The target is a MADS-box domain-containing protein from Brassica.

Target sequence: MNEDYVENLRHRTSKYLAAMKALEKKADKIAELCDAQVGVICYPTDNLTPLFYGRPSLRKVVEKYLSDDLGDNLASLNQLLDTIDLDNLSKNELRGLRDSLRKLHEELAQAKAKLAQNQD

Starting binder sequence: VRRLRILIILEYDPDNPETVEEEEEEYEEDEEDDPPVAAAASLVSLARGSGIFFRGKIIIFIYVD

Predicted starting complex, target first:
């Protein structure tokens, strides 16, 4: 019973790391072929380590993506990004980033729902 | 009109294995073969397959100026 859980976790960890490596490889190719900035964030809740990728860097990609749409929220996100070393994230830094992205996700979902409601 | 922004958020919940996807994209899907759009779709497909191995979120940003 506990043996099955540990074996399952070890298997999932191996698959997760392999999947992230495949995503990084594909993102590298996309950035090269399309002259694009690509960022990938995986933050699991299953006792797995969060992994991050960005080209040219995750910080630059996130800043560029959000610059036009979130003027009011950009200052707080930029302050968070200024304090984060994305190569060595602490648990508190990861939590802050997760909370900021969750807020953005909720705001986008709310705006999308209001557009659908206006079509009533 | 070369600006393309793609944000994709994938969630996997073992109690509800339905993948939730939210996108904010500024691109036109037409007959034109736009490599960034095709590449983004390929990356999303890979990420969806990967989501069965962990509980959480995968967030993908693609920006083409």
């Amino acid at each position: 019973m506990n043996e099955d859980y540990v074996e399952n976790l070890r298997h999932r960890t191996s698959k997760y790391l392999a999947a992230m490596k495949a995503l990084e490889k594909k993102a590298d190719k996309i950035a090269e072929l399309c002259d694009a900035q690509v960022g990938v964030i995986c933050y699991p809740t299953d006792n797995l380590t969060p992994l991050f990728y960005g080209r040219p860097s995750l910080r630059k990609v996130v800043e560029k993506y959000l610059s036009d749409d979130l003027g009011d929220n950009l200052a707080s996100l930029n302050q968070l990004l200024d304090t984060i070393d994305l190569d060595n994230l602490s648990k508190n830094e990861l939590r802050g980033l997760r909370d900021s992205l969750r807020k953005l996700h909720e705001e986008l979902a709310q705006a999308k729902a209001k557009l659908a409601q206006n079509q009533d | 009109v070369r600006r393309l922004r793609i944000l994709i958020i994938l969630e996997y919940d073992p109690d509800n294995p339905e993948t939730v996807e939210e996108e904010e994209e500024e691109y036109e899907e037409d007959e034109e073969d736009d490599p960034p759009v095709a590449a983004a779709a390929s990356l999303v497909s890979l990420a969806r397959g990967s989501g069965i191995f962990f509980r959480g979120k995968i967030i993908i940003f693609i920006y083409v100026d």

All structures and binding outcomes here are computed predictions, with no affinity measurements behind them.

The first mutant swaps A39Q, F54I and Y63H into the binder, and is predicted to bind as well as the starting design, which remains the template. In the binder's helix, Q39 keeps alanine's contact with target I30, reaches C34 and hydrogen-bonds to K26. In the following loop, I54 stays against target Y16 but trades P44 and L48 for A19 and C42, while H63 repeats the tyrosine's strand contacts.

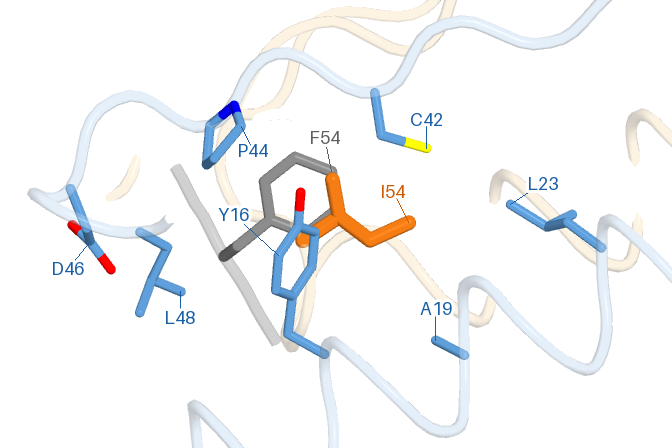
F54I near target Y16, A19, C42 and P44, with the old side chain gray, the new one orange and target residues blue. The close-ups each come from a single predicted structure, whose polar contacts are dashed; some don't hold up in repeat predictions, and the text doesn't count them.

Our model estimates that A39L alone does not change binding, and it is not retained. Leucine extends the contact from target I30 to L33, while binder R55 loses its salt bridge to target D46.

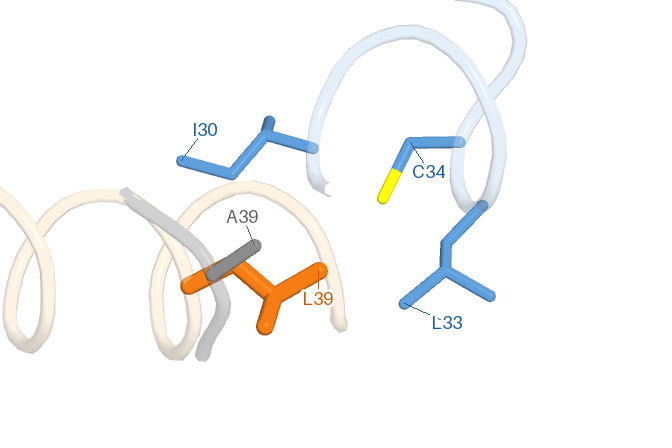
A39L with target I30, L33 and C34.

The combination E24V, R55E and Y63T is likely a wash, leaving the template unchanged. Binder V24 finds target L108, and T63 adds a hydrogen bond to target Q37 and contact with Y65. E55 gives up the salt bridge to target D46 but keeps its backbone bonds to T45. These gains and losses may cancel.

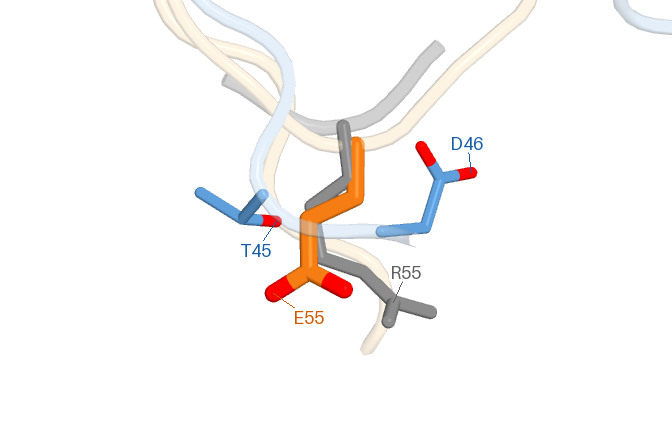
R55E with target T45 and D46.

S50D, R55N and I60A together likely make a looser binder than the template. No reliable pose emerges. The changes put a charge near target A19, remove the arginine that pairs with target D46 and shorten a strand side chain near target G39. Their effects cannot be separated.

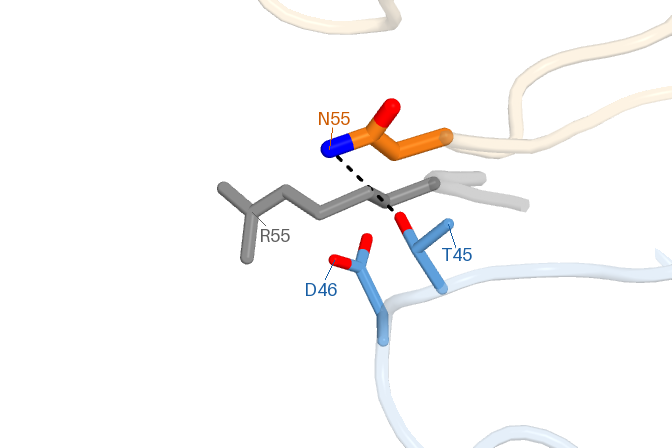
R55N with target T45 and D46.

In the L43D mutant, predicted recognition of the target is poorer than in the template, and its placement is uncertain. Binder L43 lies on the helix face that meets target L23, I30 and K26. Aspartate probably pays for placing a charge in this largely nonpolar patch, even with a lysine nearby.

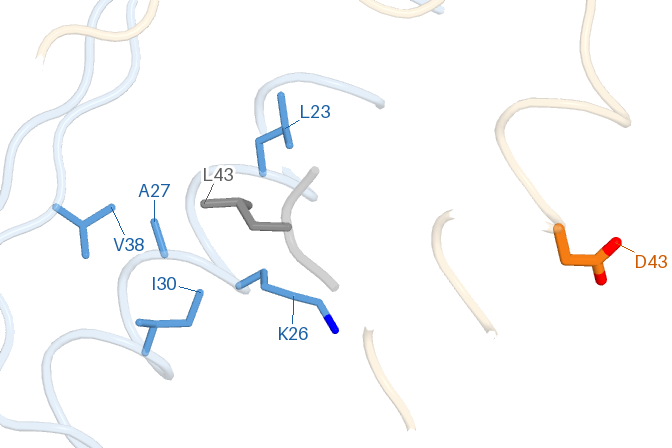
L43D, laid onto the template's pose, with target L23, K26, A27 and I30.

Relative to the template, L7F, K57T and Y63L make the predicted interaction stronger, and this mutant becomes the template. F7, in the binder's first strand, keeps target Y65 and reaches L101. L63, in the third strand, adds target V61 and Y65 to its contact with K64. T57 loses side-chain contact with target Y43 but preserves the backbone bond, and binder E11 gains a salt bridge to target R98. Fuller nonpolar packing around target Y65 is a plausible cause, though no change is isolated.

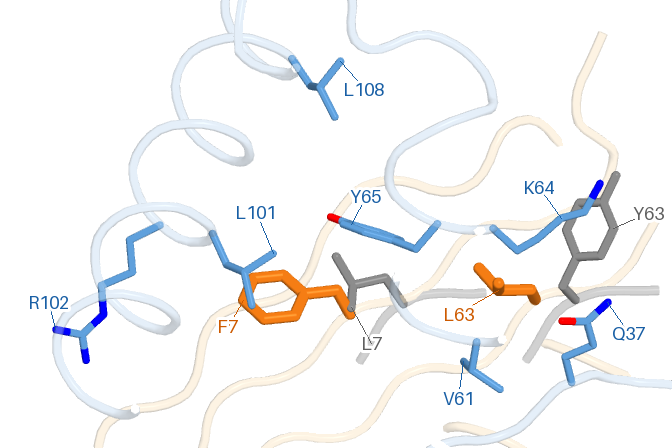
Y63L and L7F with target V61, K64, Y65 and L101.

Swapping in R2Q, I9L and F61Y is expected to leave a far weaker binder, and the model cannot place it with confidence. In the template, binder R2 only grazes target D68, I9 rests on target R102, and F61 sits among target G39, V61, V62 and Y65. A tyrosine hydroxyl may fit poorly in that nonpolar site, but the other changes could contribute.

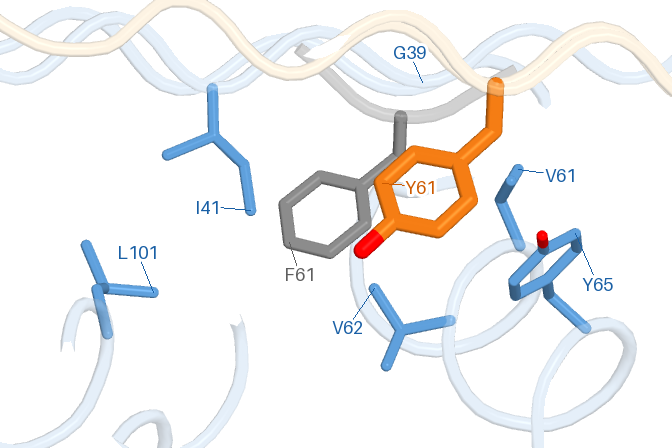
F61Y with target G39, V61, V62 and Y65.

Our model estimates that V64I leaves binding unchanged, so valine stays. At the end of the binder's third strand, both side chains touch only target A36, and the extra carbon finds no new partner.

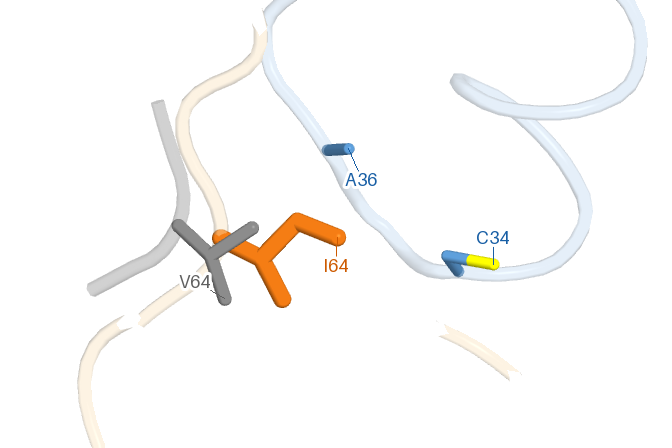
V64I with target C34 and A36.

The combination E23T, F61S and L63I is likely a large setback, with no dependable pose. It removes binder E23's salt bridge to target R102, strips the ring from position 61 and reshapes the side chain against target V61, K64 and Y65. Serine probably leaves the phenylalanine's site unfilled. Both mutants that replace F61 fare very poorly, although each carries other changes.

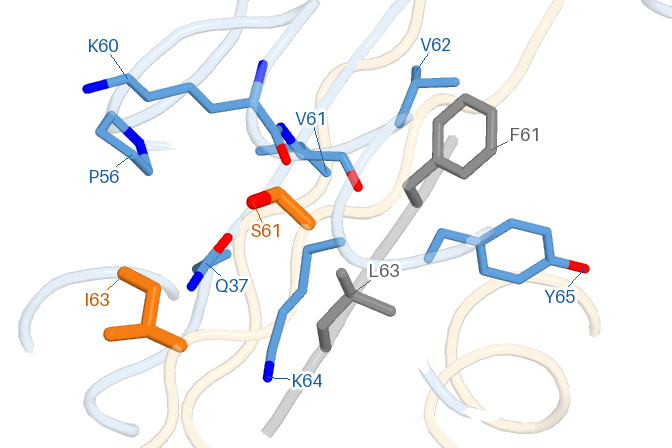
F61S and L63I, laid onto the template's pose, with target V61, V62, K64 and Y65.

F7W, T57Y and I58F likely make a looser binder than the template. Yet all three strand positions gain contacts: W7 hydrogen-bonds to target Y65 and reaches H105, Y57 hydrogen-bonds to target R98, and F58 extends from target C42 to M20 and L23. The contacts do not explain the loss, though three larger rings may strain the fit.

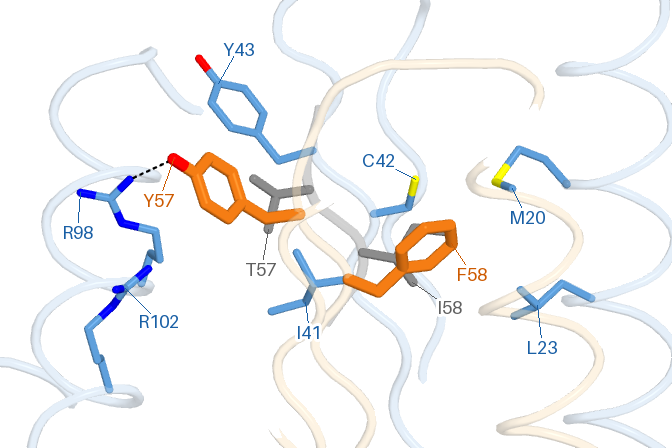
T57Y and I58F with target M20, L23, C42, Y43 and R98.

With A39L on the current template, predicted recognition is equal to that of the template, and alanine is kept. Leucine touches only target I30, as alanine does, so its added bulk appears to offer little.

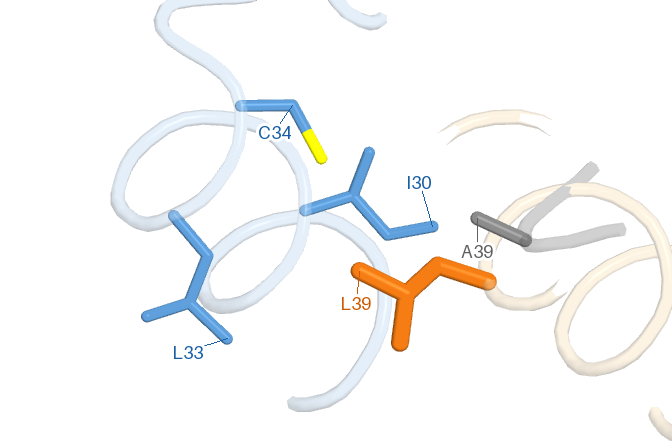
A39L with target I30, L33 and C34.

Relative to the template, G56I makes the predicted interaction stronger and is carried forward. At the start of the binder's third strand, glycine only brushes target Y43, P44 and T45, whereas isoleucine packs against C42 and P44. The adjacent binder loop adjusts, with F54 moving from target P44 to K15 and R55 settling against T45. Isoleucine probably fills unused nonpolar space, and its branched side chain may also steady the strand.

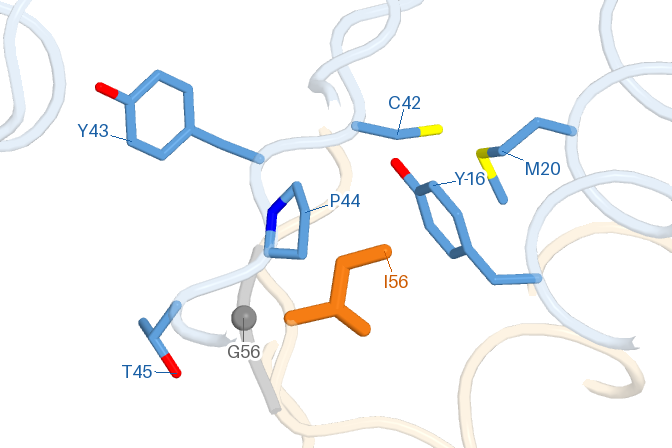
G56I with target C42, Y43, P44 and T45.

Swapping in R55G is expected to leave a weaker binder than the template. Glycine keeps the backbone bonding to target T45 but loses the side-chain packing there. Since the earlier mutant containing R55E holds its ground, arginine itself may be dispensable, and glycine's flexibility in this loop may be the problem.

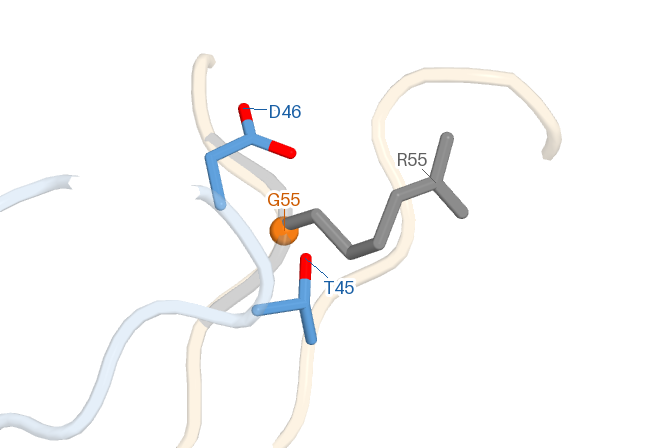
R55G with target T45 and D46.

Our model estimates that R48K diminishes binding, and it is set aside. Neither side chain at this binder helix position makes a lasting contact with the target. Binder F54 shifts from target K15 to T13, D46 and L48, which suggests an indirect effect, but the cause is unclear.

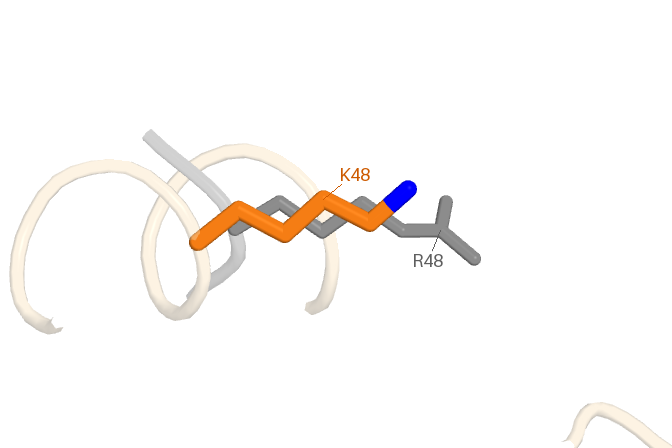
R48K, with no target residue close enough to be drawn.

E23I is likely an improvement, and it joins the template. By this stage the glutamate, in the binder's second strand, has no persistent target partner. Isoleucine lies against target R102 and H105, and binder I59 gains target R98, although a few contacts elsewhere lapse. The arginine's hydrocarbon stem and the histidine ring probably suit a nonpolar neighbor better than an unpaired charge.

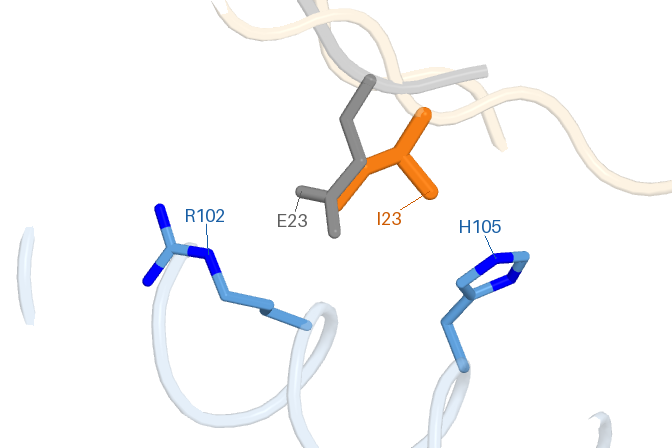
E23I with target R102 and H105.

A39L on this template likely makes a looser binder, and is not kept. Leucine again touches only target I30. Contacts shift elsewhere, with binder I59, I60 and L63 losing their packing against target R98, V40 and Q37, respectively. The change is neutral on two earlier templates, so its cost seems to depend on the surrounding sequence.

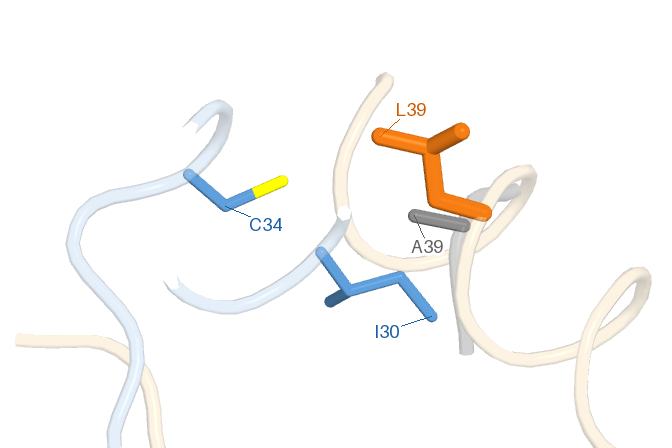
A39L with target I30 and C34.

The best design carries L7F, E23I, G56I, K57T and Y63L. It is predicted to bind far better than the starting design, with a confidently modelled interface.

Final binder sequence: VRRLRIFIILEYDPDNPETVEEIEEEYEEDEEDDPPVAAAASLVSLARGSGIFFRITIIIFILVD

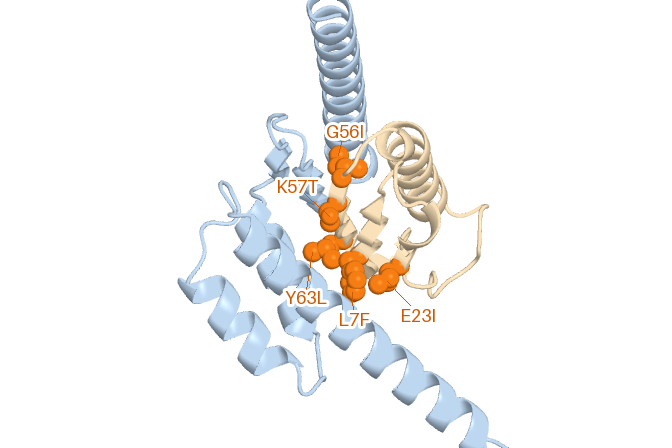
The whole final complex, with the target pale blue, the binder pale orange and side chains that differ from the start as orange spheres.

Against this target, the predictions favor a binder strand that pairs with the target's own, using backbone bonds from binder positions 55, 57, 59, 61 and 63 to target T45, Y43, I41, G39 and Q37. Nonpolar side chains surround this pairing. Binder F7, F61 and L63 cover the patch formed by target V61, V62, Y65 and L101, while I56 and I58 meet target P44 and C42. Binder I23 rests on target R102 and H105, with E11 and E21 supplying nearby salt bridges to the target's arginines. On the binder's helix, L43 and L46 cover target L23 and K26, and alanine suffices at position 39.

The predictions disfavor aspartate at binder position 43, glycine at 55 and lysine at 48. Less certainly, because those changes come in groups, they disfavor polar groups at 61 and larger rings at 7, 57 and 58 together. Added bulk is favored where it fills an open nonpolar site, as at 56, but brings no predicted gain at 39 or 64.